Antibody Fv design against a Chryseobacterium nuclear transport factor 2 family protein

The starting design is an antibody Fv that sits on a nuclear transport factor 2 family protein from Chryseobacterium mainly through its heavy-chain loops. All structures here are predictions, and the effects on binding are computed from them rather than measured.

Target sequence: MKNADTIMIKSVFADNAILQTITKSDVVKTEKLQNFLSSFSKLSKNDADEKIKFEAINIDGNLASVFTPYEFYYKGKFSHCGANSFQLVKQNNVWKIQYLIDTRRTNCNK

Starting design: VH: EVQLVESGGGLVQPGGSLRLSCAASGFRLLVASIHWVRQAPGKGLEWVAYIFELFSLTSYADSVKGRFTISADTSKNTAYLQMNSLRAEDTAVYYCARARFSLFLLLYFDYWGQGTLVTVSS VL: DIQMTQSPSSLSASVGDRVTITCRASQSIYSKLAWYQQKPGKAPKLLIYSASSLQSGVPSRFSGSGSGTDFTLTISSLQPEDFATYYCQQYYSLPFTFGQGTKVEIK

Co-folded model of the target and the binder:
Amino acid sequence: MKNADTIMIKSVFADNAILQTITKSDVVKTEKLQNFLSSFSKLSKNDADEKIKFEAINIDGNLASVFTPYEFYYKGKFSHCGANSFQLVKQNNVWKIQYLIDTRRTNCNK
Amino acid sequence: EVQLVESGGGLVQPGGSLRLSCAASGFRLLVASIHWVRQAPGKGLEWVAYIFELFSLTSYADSVKGRFTISADTSKNTAYLQMNSLRAEDTAVYYCARARFSLFLLLYFDYWGQGTLVTVSS
Amino acid sequence: DIQMTQSPSSLSASVGDRVTITCRASQSIYSKLAWYQQKPGKAPKLLIYSASSLQSGVPSRFSGSGSGTDFTLTISSLQPEDFATYYCQQYYSLPFTFGQGTKVEIK
């Protein structure tokens, strides 16, 4: 059985999208899209939930920059927070994620 | 303050058309997932369609595919439901709702409009 | 499509009672379940998401439990403003589907 998130998630990424995370030790790690999609499928099955805010949205033609603070929950329990920074491109009149970099941390002043 | 206000409901004959509007305030529709959910008189809730404009994503319930079209005008912060070839079973209060959005997840509805009544009868 | 079955379809209770409503999915939806409250003439209002997480602004007398296929909404001490119809909704897969509803009436 397919869930709504799994079917949709691949379609929102550009084919050559770059995904990165800034780790706790300030090292930038790059993840391949295929690995990300595999991990996302597992998280979806394990009741992952990400609460985001759209703090900034800037659009110039076929380019968009979107910044979203987030909180991530796993099996109903708080896991971590951070922010996502997206660069989107419009291809064939459809926006795709070209670049995503995020931070993550556990001290979120809850 | 997040608000959703539906309009455009009314009485229409079978085979007719109506366009419903969902005017949003307190958030940008461009980055929101907007759903239409309907409730026939005295009945439960039925999901109809959604749009997430940023990624040009739409989907429809089988009962309305080919007859209904969801769209958005981000300059007016308004979503629309074009309903064609209306049938008696389409009679319902139509709500628009904002799904709580995670980038990678379609989620539950955290805000709902007040609804607009569509009556399809001879 | 995932079928959602609520029980009971209605119940009568007094202020102060503990009320339990159940919701069963035709297949596992993990914890991707929400509960809504709807009063006559009004839109639904979100109470619980992710099966057990309380929406901001919802009184703590509301709680949810369950995962997989069997879920429960509990009102620990029913208040006059809690007389309403309650719906569960799965958001695991499209189309999103709702239970038939449970009407909670004053005894």

Binder residues are marked HC (heavy chain) or LC (light chain), and unmarked residues are the target's. Numbering runs sequentially along each chain. CDR-H3 lays HC Phe101, HC Leu103, HC Phe104 and HC Leu105 against hydrophobic target side chains, while HC Ser102 hydrogen-bonds to Glu50. CDR-H2 covers a patch around Val12, Leu88 and Trp95, and CDR-H1 reaches Phe54 and Ile57. The light chain meets the target's N-terminus and the stretch from Ser44 to Asp47.

The first candidate is HC Leu107Asp, in CDR-H3, where the leucine only grazes Asp49. In silico, its affinity is on par with the starting design's, and it is not kept. The aspartate lies near the like charge of Asp49, and HC Ser102 loses its bond to the Glu50 backbone. The leucine probably contributes little, and any repulsion seems mild.

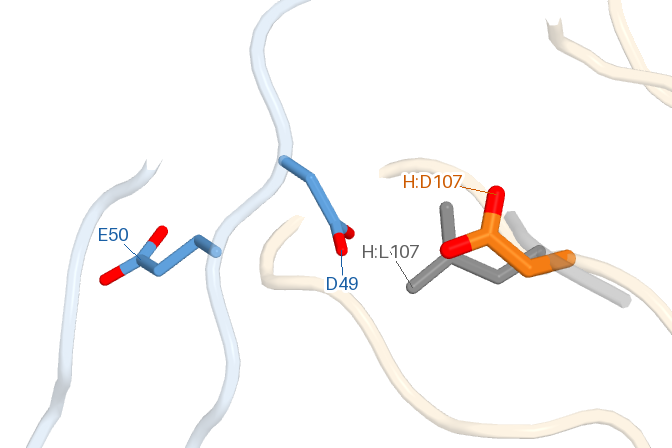
HC Leu107Asp near Asp49 and Glu50, with the old side chain in gray, the new one in orange and target residues in blue. Each close-up shows one of several predicted models, with close polar atoms joined by dashes; a bond that most other predictions lack is treated as absent in the text.

The next candidate combines HC Phe55Ile, HC Leu103Ser and HC Phe104Met. HC Phe55, in CDR-H2, rests on Val12, Leu88, Trp95 and Ile97; HC Leu103 touches Phe86; and HC Phe104 contacts Ile9, Phe13, Phe36 and Phe40. In this model, the combination appears to leave the binder far worse at binding than the starting design. No reliable pose emerges. Giving up so much hydrophobic surface is a plausible cause, but the mutations cannot be judged separately.

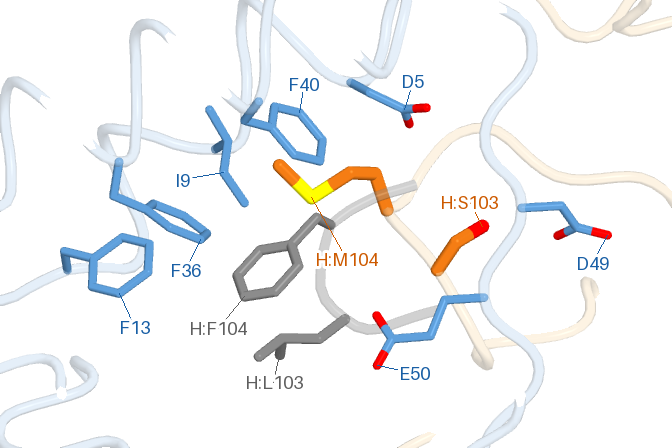
HC Phe104Met and HC Leu103Ser laid onto the earlier pose, with Ile9, Phe13, Phe36 and Phe40.

HC Tyr50Ser replaces a CDR-H2 ring that leans on Met8. This variant is predicted to bind no differently from the starting design, which stays in place. The serine makes no consistent contact and HC Leu103 leaves Phe86, while HC Arg100 takes over from HC Ser102 in bonding to the Glu50 backbone. The tyrosine's contact seems dispensable.

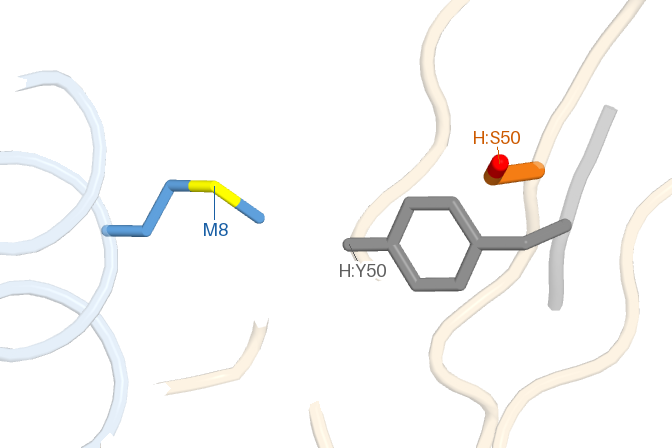
HC Tyr50Ser beside Met8.

HC Phe101Trp changes the CDR-H3 ring that lies against Ile52 and Phe54. Its computed affinity is about level with the starting design's, so it is set aside. The tryptophan keeps Phe54 and trades Ile52 for Phe86, apparently an even exchange.

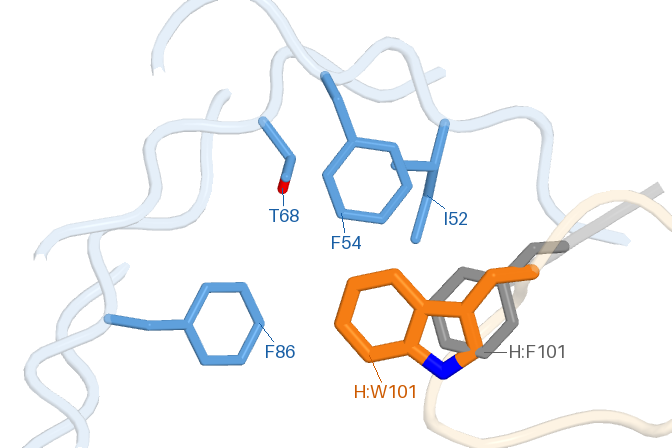
HC Phe101Trp with Ile52, Phe54, Thr68 and Phe86.

Another candidate joins HC Phe101Tyr, at that same site, with LC Ser50Lys and LC Ser93Gly. LC Ser50, in CDR-L2, has no regular partner, and LC Ser93, in CDR-L3, brushes Met1 and Ala4. In this model, the trio makes the binder far better at binding, and it becomes the best design so far. The tyrosine retains Ile52 and Phe54, the lysine forms a salt bridge with Asp49, and the glycine just skims Met1. HC Leu103 gains Phe54, HC Leu105 gains Asp49, and the bond to the Glu50 backbone passes from HC Ser102 to HC Arg100. Charge pairing may help, though this comparison alone cannot divide the credit.

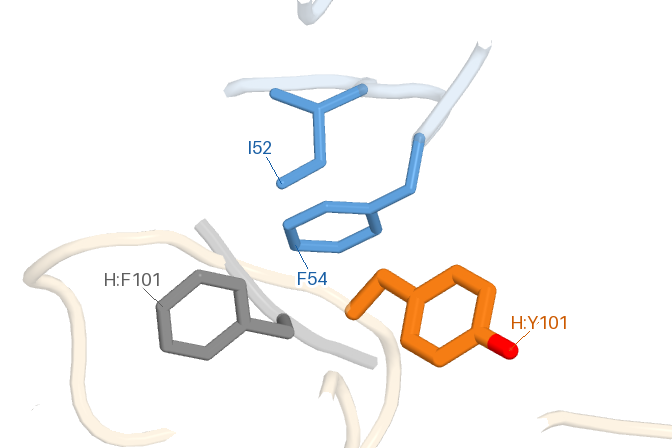
HC Phe101Tyr with Ile52 and Phe54.

LC Tyr30Thr alters a CDR-L1 residue that lies against Lys45. The variant is predicted to be a stronger binder than the best design so far and is carried forward. The threonine sits against Asp47 instead, and LC Lys32 gives up a hydrogen bond to the Ser44 backbone. A small polar side chain may suit this acidic loop better than a bulky ring.

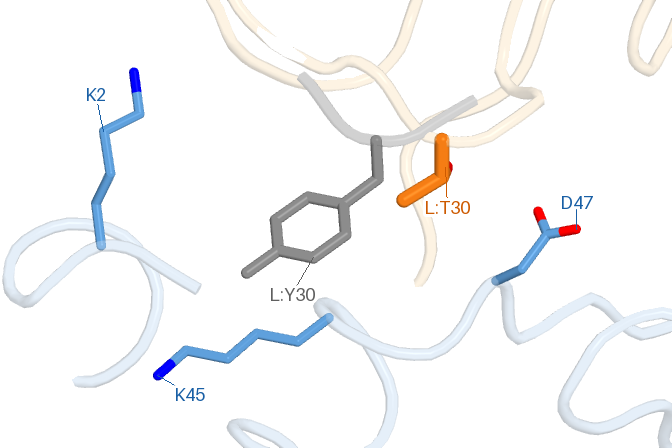
LC Tyr30Thr with Lys2, Lys45 and Asp47.

HC Phe104Leu changes the ring now nestled among Ile9, Phe13, Phe36, Phe40 and Ile97. In silico, affinity declines sharply relative to the best design so far, and the mutation is dropped. Leucine keeps Ile9, Phe36 and Phe40 but misses Phe13 and Ile97. HC Arg100 and HC Ser102 also lose hydrogen bonds to Glu50, despite new light-chain contacts with Ser44 and Lys45. The pocket probably needs the full aromatic ring, which may also steady the loop.

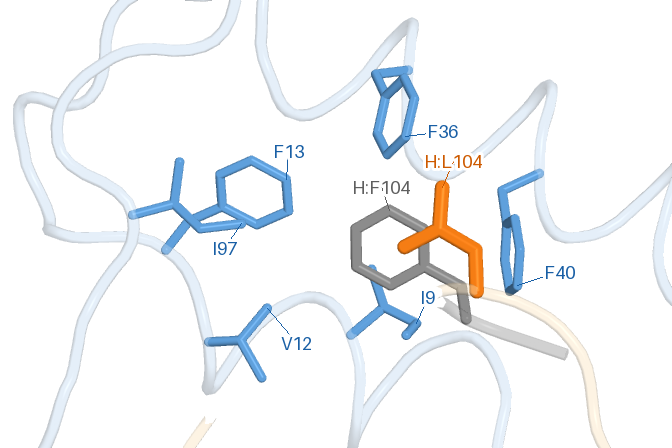
HC Phe104Leu among Ile9, Phe13, Phe36, Phe40 and Ile97.

LC Gly93Ser restores the original residue where the glycine has no lasting target contact. In this model, the binder is no better or worse at binding, so the glycine stays. The serine finds no partner either, although LC Ser31 gains a hydrogen bond to Asp47. The glycine probably did little for the earlier triple mutant.

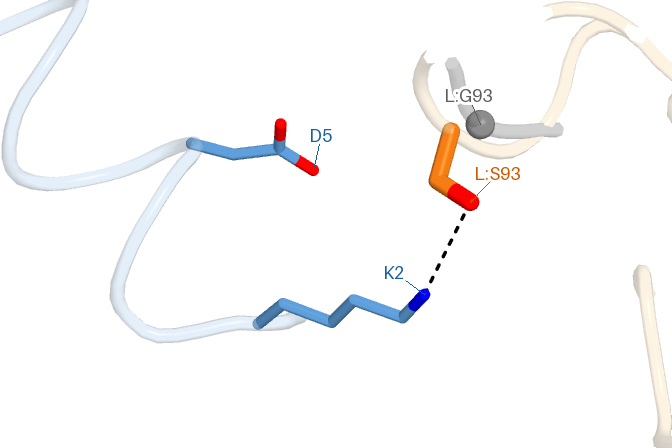
LC Gly93Ser with Lys2 and Asp5.

HC Leu54Ile, HC Tyr101Phe and HC Ser102Asn come together next. HC Leu54, in CDR-H2, touches Leu88; HC Tyr101 lies on Ile52 and Phe54; and HC Ser102 hydrogen-bonds to Glu50. The variant is predicted to be a much weaker binder than the best design so far and is discarded. The isoleucine and phenylalanine keep their predecessors' partners, but the asparagine bonds to Asp49 instead of Glu50. HC Arg100 loses its salt bridge to Asp49, and both it and HC Leu103 lose hydrogen bonds to Glu50. Disruption of this polar network may be responsible, though no single mutation can be blamed.

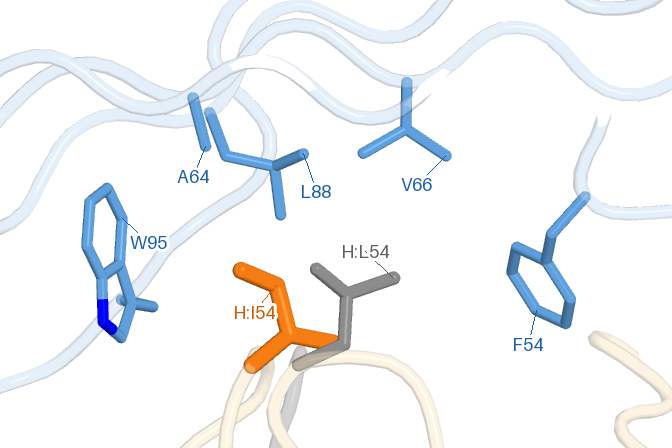
HC Leu54Ile with Phe54, Val66, Leu88 and Trp95.

Another combination is HC Leu57Met, HC Leu103Phe and HC Phe104Ile. HC Leu57, in CDR-H2, covers Met8 and Val12. HC Leu103 contacts Ile52, Phe54 and Phe86 and bonds to Glu50 through its backbone, and HC Phe104 fills its pocket. Computed affinity falls far below that of the best design so far, which stands. The model cannot place this binder with confidence. All the replacements are hydrophobic, so shape seems to matter, and losing the HC Phe104 ring could be enough by itself.

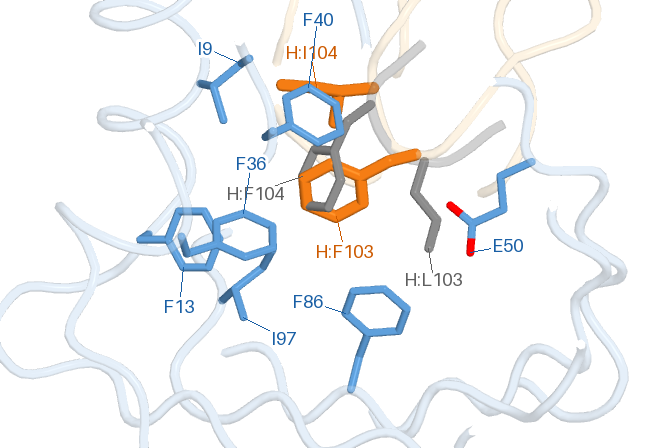
HC Leu103Phe and HC Phe104Ile with Phe13, Phe36, Phe40, Glu50 and Phe86.

HC Leu103Trp changes only the leucine that meets Ile52, Phe54 and Phe86. In this model, it leaves the binder much worse at binding, and the leucine is retained. The tryptophan reaches Phe36, Glu50, Ile52, Phe86 and Leu100 but loses Phe54 and the backbone bond to Glu50. The HC Arg100 salt bridge goes, and HC Ser102 switches from the Glu50 side chain to its backbone. The bulky ring likely gains its contacts by pushing the loop out of position.

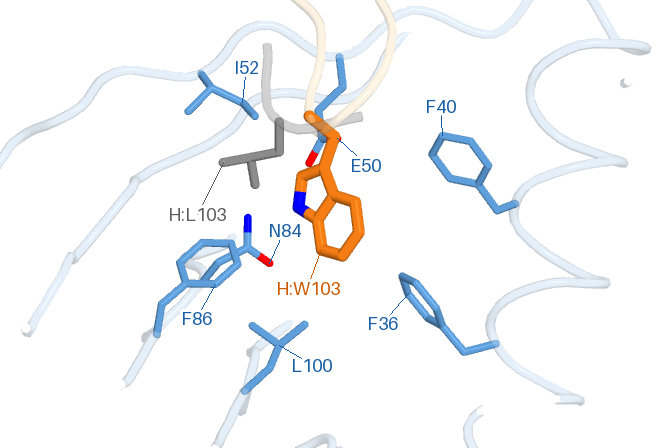
HC Leu103Trp with Phe36, Glu50, Ile52, Phe86 and Leu100.

The next candidate carries HC Val31Phe, HC Glu53Tyr and HC Phe55Lys. HC Val31, in CDR-H1, meets Phe54 and Ile57. In CDR-H2, HC Glu53 grazes Trp95, and HC Phe55 sits on Val12, Leu88 and Ile97. The variant is predicted to bind far more weakly than the best design so far and is not adopted. It has no dependable pose. A charge in the hydrophobic patch or crowding by the new rings could be the cause.

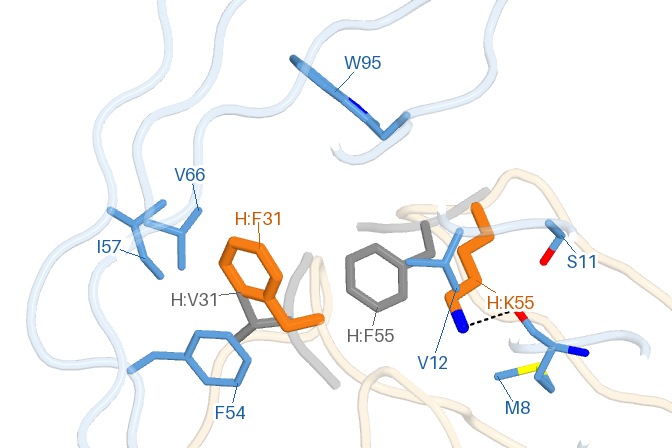
HC Phe55Lys and HC Val31Phe with Val12, Phe54, Ile57 and Trp95.

HC Ser102His replaces the serine that lies against Glu50 and hydrogen-bonds to it. In silico, affinity drops steeply from the best design so far, so the serine stays. Histidine touches Glu50 and Lys51 but bonds only to the Glu50 backbone. HC Arg100 loses its links to Asp49 and Glu50, and HC Tyr101 leaves Phe54. The ring is probably a poor fit for the geometry that the small hydroxyl supports.

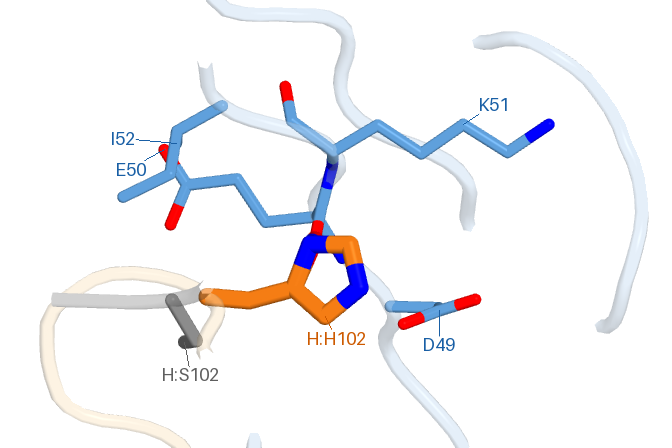
HC Ser102His with Asp49, Glu50, Lys51 and Ile52.

HC Leu107Gln returns to the leucine that hardly reaches Asp49. In this model, the binder becomes better at binding, and this variant takes over as the best design so far. Glutamine hydrogen-bonds to Asp49, the HC Phe104 backbone bonds to Glu50, and LC Ser31 bonds to Asp47. The amide can donate a hydrogen bond to the carboxylate, which leucine and a charged aspartate cannot, and that probably explains the gain.

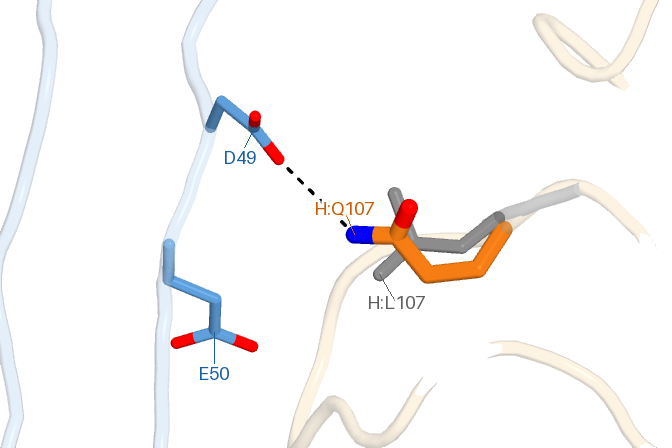
HC Leu107Gln with Asp49 and Glu50.

HC Tyr101Phe, now on its own, removes the hydroxyl from the ring on Ile52 and Phe54. The variant is predicted to be a far weaker binder than the best design so far, and the tyrosine is kept. Phenylalanine touches the same residues, yet the pose shifts, bringing new contacts with Asp5 and Met8. HC Phe55 loses Phe86, and the hydrogen bonds from HC Ser56 to the Trp95 backbone and from HC Ser102 to Glu50 disappear. The tyrosine thus probably contributed to the earlier triple mutant's gain, though its own contacts do not explain why.

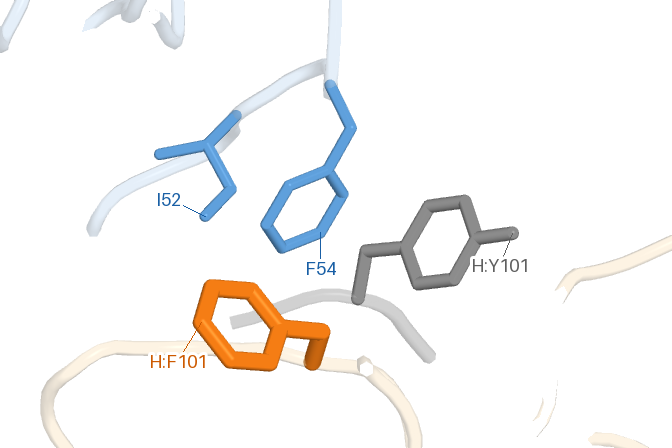
HC Tyr101Phe with Ile52 and Phe54.

HC Ser102Pro again replaces the serine bonded to Glu50. Its computed affinity is far below that of the best design so far, and it is not taken up. Proline rests on Phe54 instead, HC Arg100 loses Asp49 and Glu50, and HC Arg28 leaves Ile57. With no hydrogen bond to donate and a constrained backbone, proline probably cannot hold the loop as serine does.

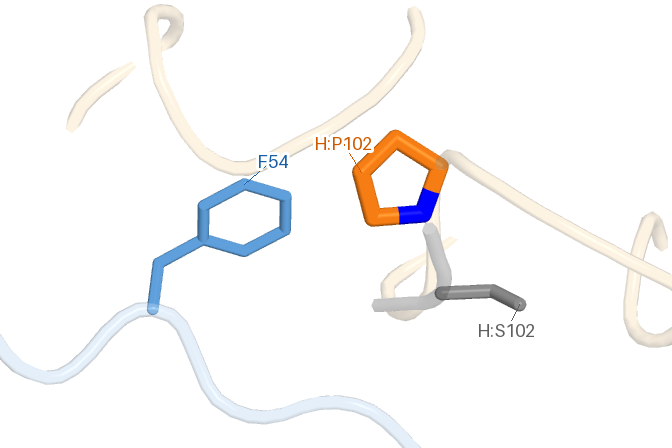
HC Ser102Pro beside Phe54, with the old binder laid onto the new pose.

The best design overall carries HC Phe101Tyr, HC Leu107Gln, LC Tyr30Thr, LC Ser50Lys and LC Ser93Gly. Its interface is modelled with confidence, and it is predicted to bind far better than the starting design.

Final design: VH: EVQLVESGGGLVQPGGSLRLSCAASGFRLLVASIHWVRQAPGKGLEWVAYIFELFSLTSYADSVKGRFTISADTSKNTAYLQMNSLRAEDTAVYYCARARYSLFLLQYFDYWGQGTLVTVSS VL: DIQMTQSPSSLSASVGDRVTITCRASQSITSKLAWYQQKPGKAPKLLIYKASSLQSGVPSRFSGSGSGTDFTLTISSLQPEDFATYYCQQYYGLPFTFGQGTKVEIK

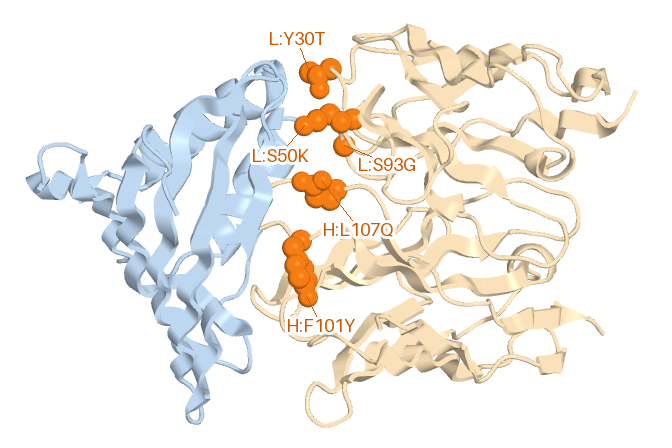
The whole final complex, with the target in pale blue, the binder in pale orange and side chains that differ from the start as orange spheres.

Against this target, the predictions favor a closely fitted hydrophobic CDR-H3 with polar partners for Asp47, Asp49 and Glu50. The core is phenylalanine at HC 104 in the aromatic pocket, leucine at HC 103, tyrosine at HC 101, and serine at HC 102 bonded to Glu50. HC Phe55 covers the neighboring hydrophobic patch and seems worth keeping, though it was changed only in combinations. Along the acidic stretch, the predictions favor glutamine at HC 107 and threonine at LC 30. HC Arg100 and LC Lys50 both pair with Asp49 in the model, but neither was tested alone. HC 50 and LC 93 tolerate the substitutions tried. The predictions disfavor shrinking HC Phe104, enlarging HC Leu103, removing the HC Tyr101 hydroxyl and replacing HC Ser102, since extra contacts elsewhere do not appear to make up for unsettling this loop.